Scientist: How does a small protein grip an exposed strand edge, which offers backbone hydrogen bonds, while also suiting the greasy and charged side chains around it? That is the problem posed by this site on mycothiol acetyltransferase from Eubacteriales.

The target sequence is: MFFLNYEYLEHWVNDERIHVLWCAGLLPWPLTREALDAFLERDAREWGGFAYVATEDDGKPIGFFLYSANVKENSGFLKFIVLDPELRGRGYGVRMIKLALKYAFEITGVTSVQLNVFQVNAAAMRCYEKAGLKVRAVEENAFRYREEIWARCNMVIVRS

The starting minibinder, 65 residues long, is: MRRRRFIIYMLPFFRRLTEEEKRELRRRLREILKRLREDEEDYDYVLVVVAPNLRIQVIKVRSND

Computed backbone of the complex, before any changes:
């Protein structure tokens, strides 16, 4: 299968906590196609960003992310990163991020790539660290989710 | 010999595709994968970029790592 249709993504983030960890509250819960389409159009217009799907060789969707290159800073920004929940813990995340980094460095030509991640998302933090990103900054009171206050980590990798 | 491939597709989520467009794009992607499997070059992954106008760009990357 060679397409991520909306229903795959909806299924992958069909849990409110996962949804918020994924989009940082920038999209409504529950997700709608209309809200996602509008966000992607704005992201393309404002940042030149584009959505990507990682697949296995047979075209089966395994993951999703947005990527944009900031021409002024010569830096790439990854966001809205999510895997099929059934594939978590099997190394797919590290592989997807490493390939996204190769695309960023070798094709879009940036000298660094960054992302933001909530500190409570320990699995994602470990995945990004294994891919070579390091915490650059922490915003301690970045987001409120119900009774919780989440810190947001900015993580970065520089091209060697 | 290494024939490991991990493919990234760039899909135009803000553009709805007709069922005919999906079928044709699937056909083209399967043909690309067939040619890649027959390719004897040693590379680690392939980027397949599908632009909003449905043009396809295939970028083979060899790991120097």

Colleague: Every structure and outcome here is computed, with nothing measured at the bench. The binder's first strand pairs with target V53 and T55, its helix meets target F2 and F3, and its other strands lie against the target helix bearing L99 and Y103. Mutations are always in the binder, and each trial is compared with the parent sequence, the best design so far.

Scientist: Does L11D/L47F make it a weaker binder?

Colleague: No, predicted binding is about unchanged. On the first strand, aspartate gives up leucine's packing against target F3 and V53. On the second, F47 keeps target Y103 and adds L99. The pose shifts too, so compensation is only a guess.

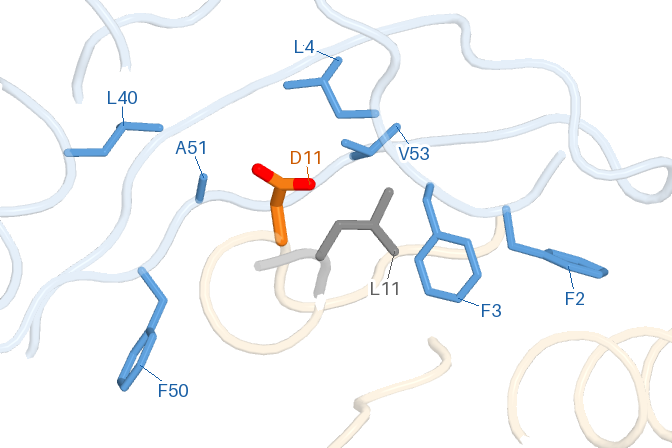
L11D near target F3 and V53, with the old side chain gray, the new one orange and target residues blue. The close-ups each come from a single predicted structure, whose polar contacts are dashed; only those that persist from model to model count as bonds in the text.

Scientist: Can L11M/R26N be regarded as beneficial?

Colleague: No, it is predicted to be inconsequential. Methionine, though hydrophobic, has no lasting hold on target F3 or V53, while N26 in the helix touches target F3 as arginine did. The leucine's contacts seem dispensable here.

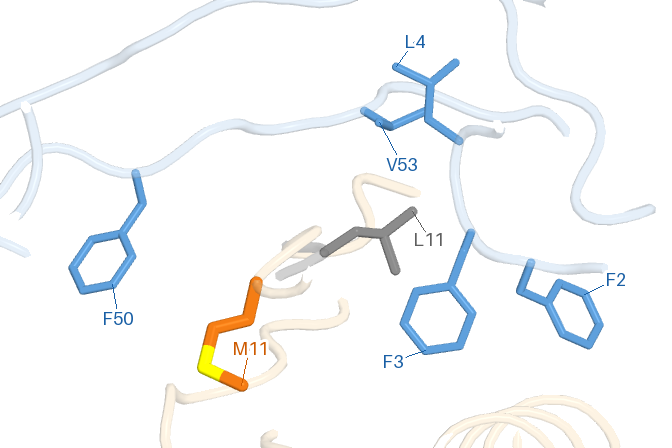
L11M near target F3 and V53.

Scientist: I was wondering whether F6Y/R26H weakens binding.

Colleague: Not weaker in the model, just equivalent. On the first strand, the more polar Y6 keeps target I62 and R95 but trades A54, M96 and L99 for Y92. H26 retains target F3 and adds M1.

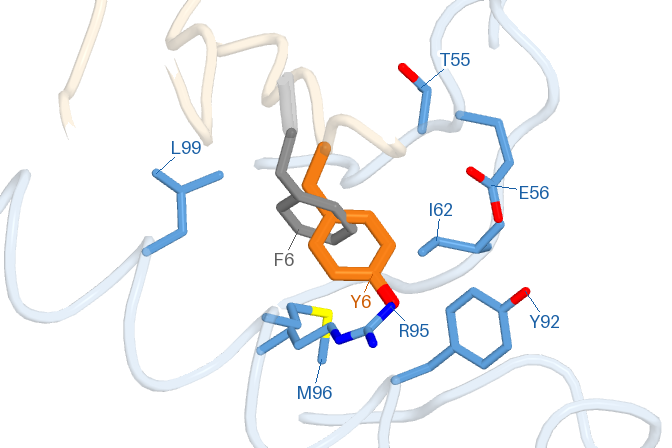
F6Y among target I62, Y92, R95 and M96.

Scientist: I only have budget for improvements. Does I7V qualify?

Colleague: It doesn't; computed binding is flat. Valine loses the packing against target D57 but keeps the backbone pairing with T55, as suits another strand-favoring, beta-branched residue.

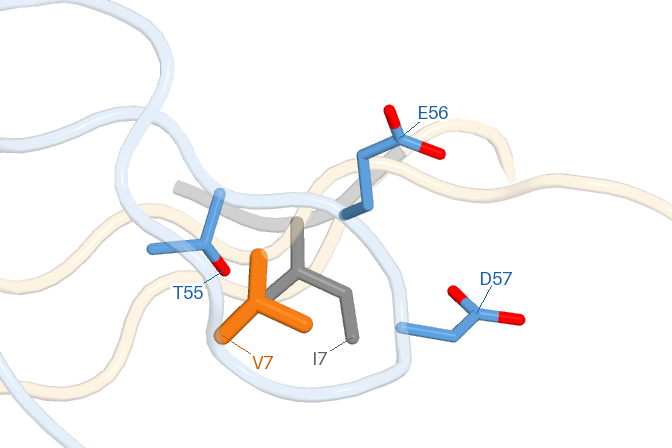
I7V beside target T55, E56 and D57.

Scientist: Would L11F/S63Y make the binder better?

Colleague: Probably not; the prediction looks unchanged. The larger F11 reaches target F2 as well as F3 and V53, but binder F6 loses target A54 and M96. Loop position 63 only grazes target K102 with either side chain.

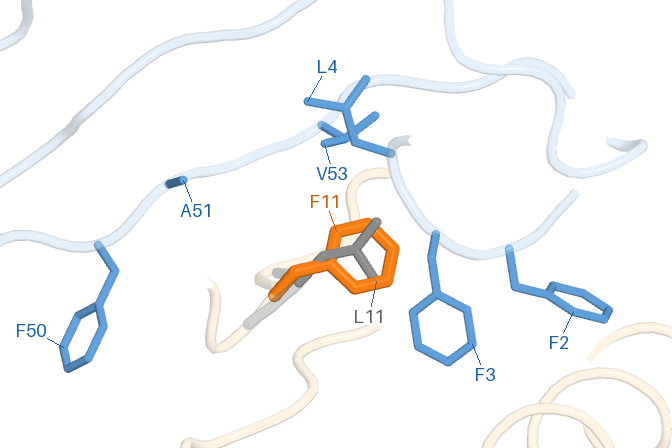
L11F near target F2, F3 and V53.

Scientist: Does K22Y/L33K leave binding intact?

Colleague: Yes, essentially untouched in the model. Both sit in the helix. Y22 keeps target F3 and adds M1, while K33 exchanges leucine's packing on target F2 for contact with D58, including a hydrogen bond to its backbone.

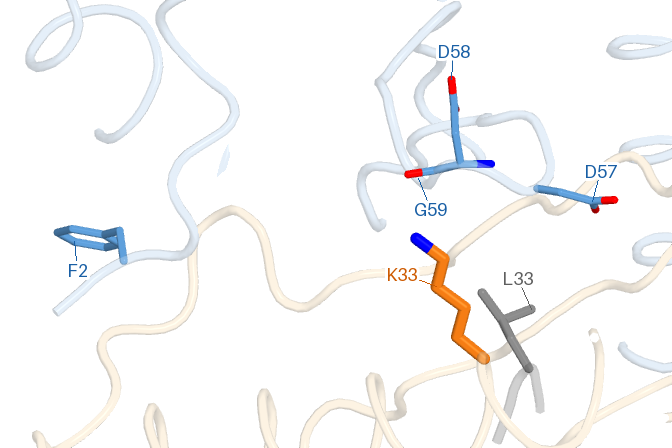
L33K near target F2 and D58.

Scientist: Does L11F/Y45K weaken the binder?

Colleague: No, predicted binding holds level. F11 keeps target F3, loses V53 and pairs with the backbone of A51. On the second strand, K45 retains tyrosine's contact with target L99 but not with K102.

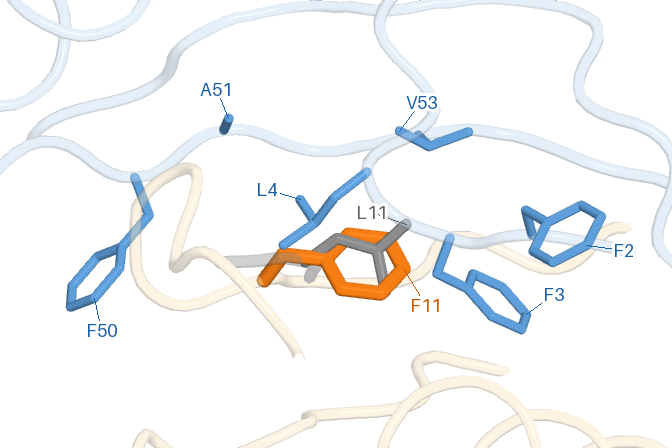
L11F near target F3, A51 and V53.

Scientist: Can R30E/V61A be counted as helpful?

Colleague: No, it is computed to be neutral. Helix position 30 still rests against target F2 despite the charge reversal, and third-strand position 61 still meets target K102 despite shrinking. The starting design remains the parent sequence.

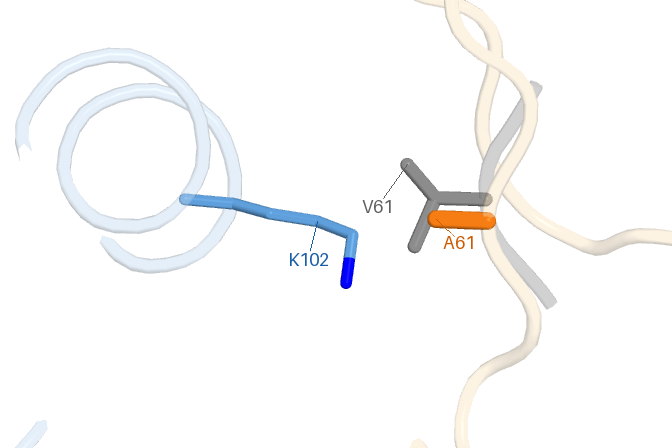
V61A beside target K102, with the old binder overlaid on the new pose.

Scientist: Might you tell me whether L11F/Y45Q makes a weaker binder?

Colleague: Not weaker; predicted to be stronger, in fact, so both mutations enter the parent sequence. F11 keeps target F3 but loses V53, and Q45 only brushes target R95 and L99, where tyrosine lay against L99 and K102. Binder M10 moves from target F50 to F65 and Y103. Since L11F/Y45K was neutral, the residue at 45 seems to matter, but the contacts don't clearly explain the gain.

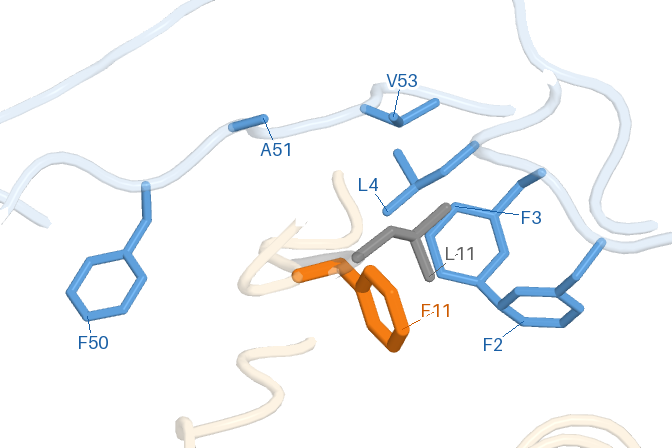
L11F near target F3, F50 and V53.

Scientist: Does M10R earn a place in my budget?

Colleague: It does; predicted binding rises sharply, and the mutation is carried forward. On the first strand, arginine keeps target Y52 and swaps F65 and Y103 for F50. Its long chain and flat, cationic tip plausibly suit those aromatic rings. Binder R5 also gains backbone hydrogen bonding with target D57.

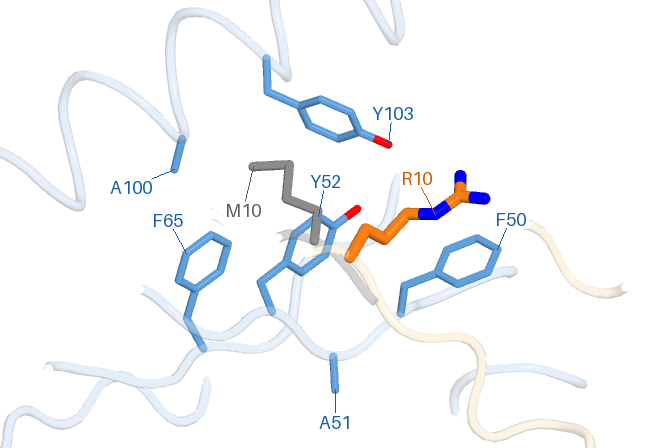
M10R among target F50, Y52, F65 and Y103.

Scientist: Would R26E/R37L be an improvement?

Colleague: Probably not; modelled binding looks the same, so the parent sequence stays. In the helix, E26 touches target M1 instead of L4. L37 still leans on target D57 but cannot supply arginine's hydrogen bond to its backbone, apparently at little cost.

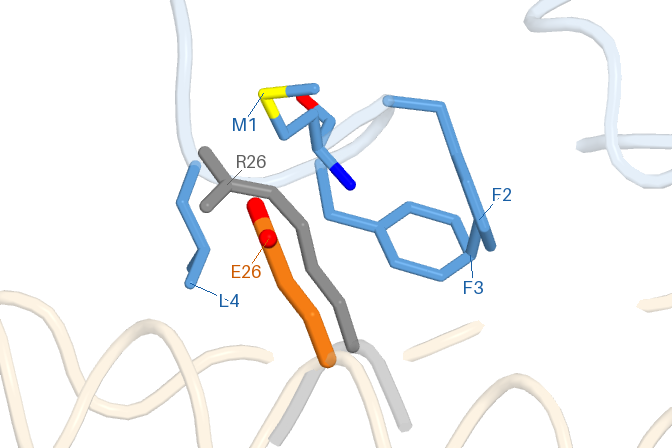
R26E near target M1 and L4.

Scientist: Does I7S/R62T preserve binding?

Colleague: No, it is predicted to impair binding severely, and is dropped. I7 paired with the backbone of target T55, and loop residue R62 made a backbone hydrogen bond to target K102. The variant cannot be placed reliably, so its contacts are unknown. Serine may destabilize the pairing strand, but either mutation could be responsible.

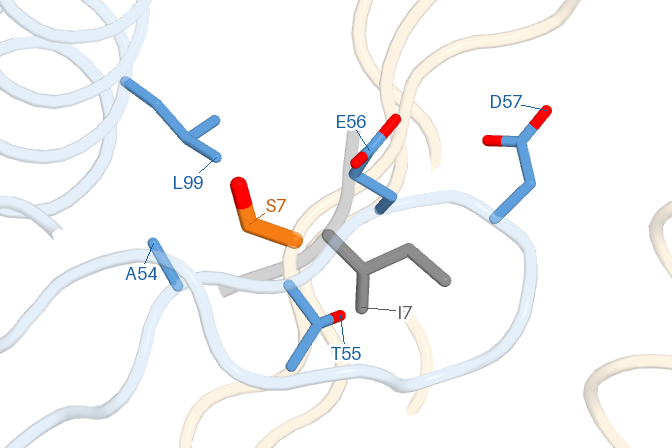
I7S with target A54, T55 and D57.

Scientist: Does F13P/R16W make binding weaker?

Colleague: No, stronger by prediction, and both join the parent sequence. These loop positions had only skimmed the target. Now P13 nestles against target L40, E41, A44 and F50, while W16 covers target E41, A44 and F50 and hydrogen-bonds to E41. Proline may stiffen the loop while tryptophan supplies a broad surface and a hydrogen-bond donor, though their contributions can't be separated.

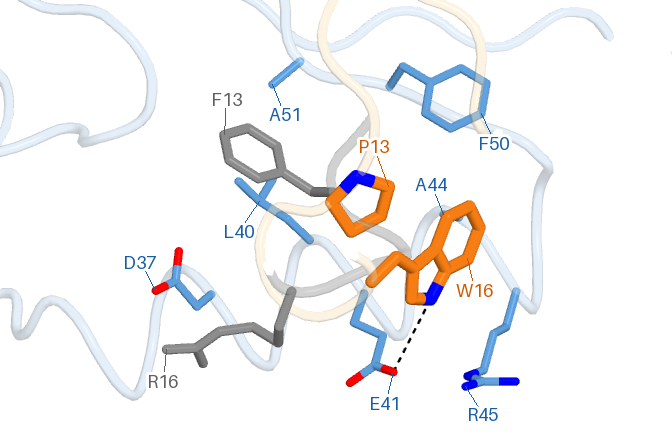
F13P/R16W near target L40, E41, A44 and F50.

Scientist: Can P12F be considered beneficial?

Colleague: No, it is predicted to be highly detrimental, so proline stays. Phenylalanine presses against target F50, which proline hardly reached, but neighboring binder P13 loses target A44 and F50. P12 probably shapes the loop, so a residue can matter while making little contact.

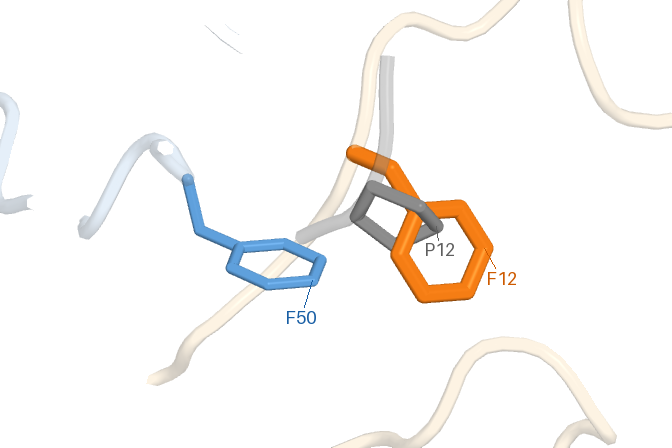
P12F beside target F50.

Scientist: I wonder whether Y9I/F14R weakens the binder.

Colleague: Not weaker, just equivalent in the prediction. I9 keeps the backbone pairing with target V53 but sheds tyrosine's packing on F2, F3 and T55. In the loop, R14 retains target L4 and Y6, loses N5 and forms a salt bridge with D37, though close to the like-charged target R33. Gains and losses may cancel, and neither mutation is kept.

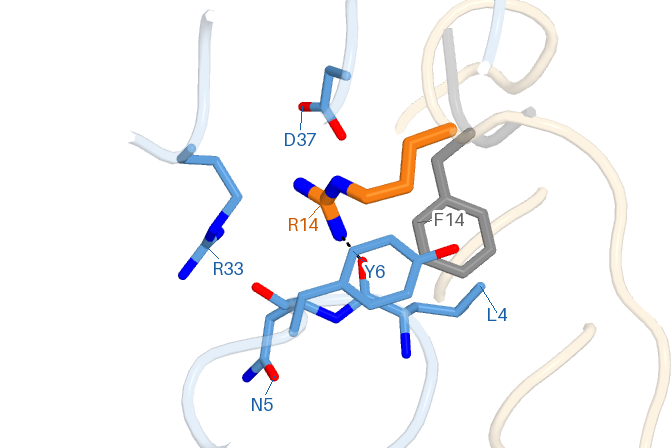
F14R near target L4, Y6, R33 and D37.

Scientist: If I pay only for better binding, does R26E alone qualify?

Colleague: It doesn't; expected binding is flat, and arginine stays. Glutamate meets target L4 just as arginine did, suggesting that charge matters little at this helix position.

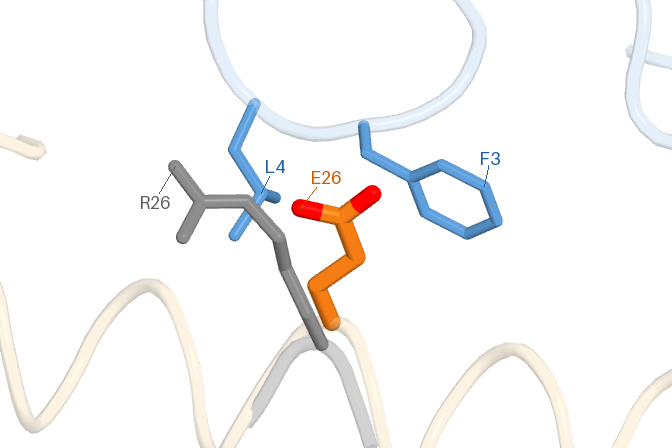
R26E beside target F3 and L4.

Scientist: Would F11D/L29Y improve the binder?

Colleague: Probably not; it looks far worse in the model and is discarded. D11 still pairs with target A51 and touches the target's N-terminus, but loses phenylalanine's packing on L4 and V53. In the helix, Y29 loses leucine's hold on target F3, and binder P13 slips off target L40 and E41. A charge among greasy residues may be costly, yet aspartate was tolerated in L11D/L47F, so the cause could be L29Y or the changed surroundings.

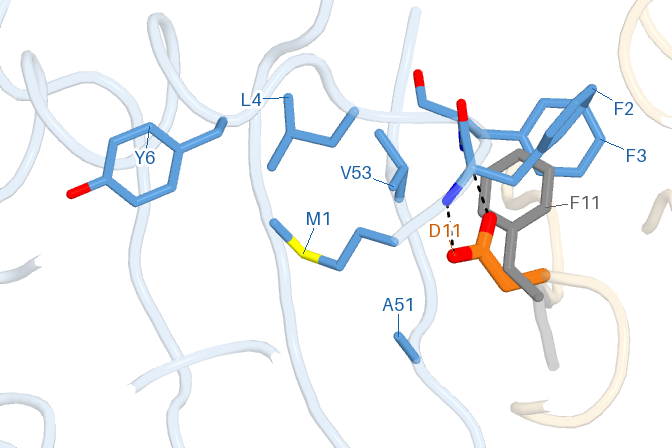
F11D among target F2, L4, A51 and V53.

Scientist: Does F6L leave binding intact?

Colleague: Yes, predicted binding is essentially untouched, and the parent sequence stands. Leucine keeps target R95 and trades A54 and M96 for L99, so this patch doesn't seem to need an aromatic ring.

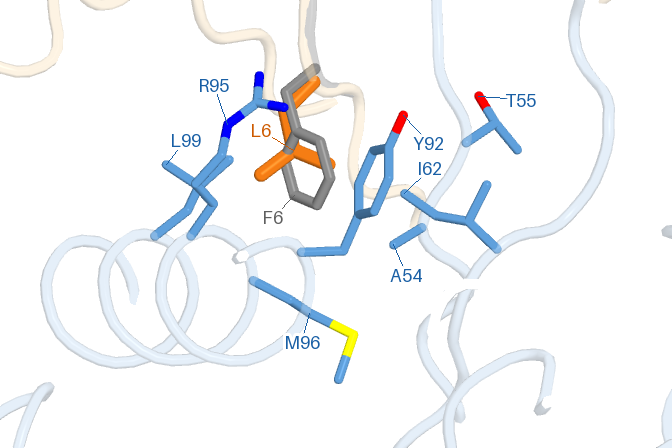
F6L near target A54, R95, M96 and L99.

Scientist: Which design is best overall?

Colleague: The one carrying M10R/L11F/F13P/R16W/Y45Q. It is predicted to bind far better than the start, with a confidently modelled interface.

Its sequence is: MRRRRFIIYRFPPFRWLTEEEKRELRRRLREILKRLREDEEDYDQVLVVVAPNLRIQVIKVRSND

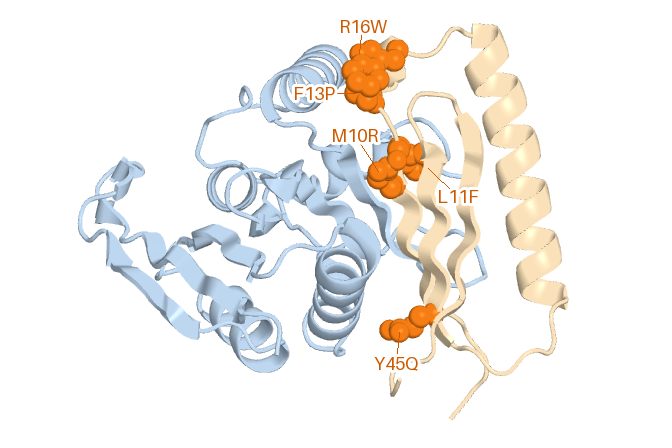
The final complex, with the target pale blue, the binder pale orange and side chains that differ from the start as orange spheres.

Scientist: So what does this target want from a binder?

Colleague: The predictions favor a strand whose backbone at positions 5, 7, 9 and 11 pairs with target D57, T55, V53 and A51. Along it, they favor hydrophobic side chains at 6 and 8 toward target A54, M96 and L99, and arginine at 10 against target F50 and Y52. That arginine is the clearest single gain, and in the final design it also hydrogen-bonds to target Y103.

Binder F11 with Q45 is favored as a pair, as is P13 with W16, which covers target E41, A44 and F50. Binder helix positions 22, 26 and 30 appear permissive. The predictions argue against replacing binder P12 with a bulky ring, and against the combinations I7S/R62T and F11D/L29Y. Above all, they favor keeping the strand paired and the following loop seated.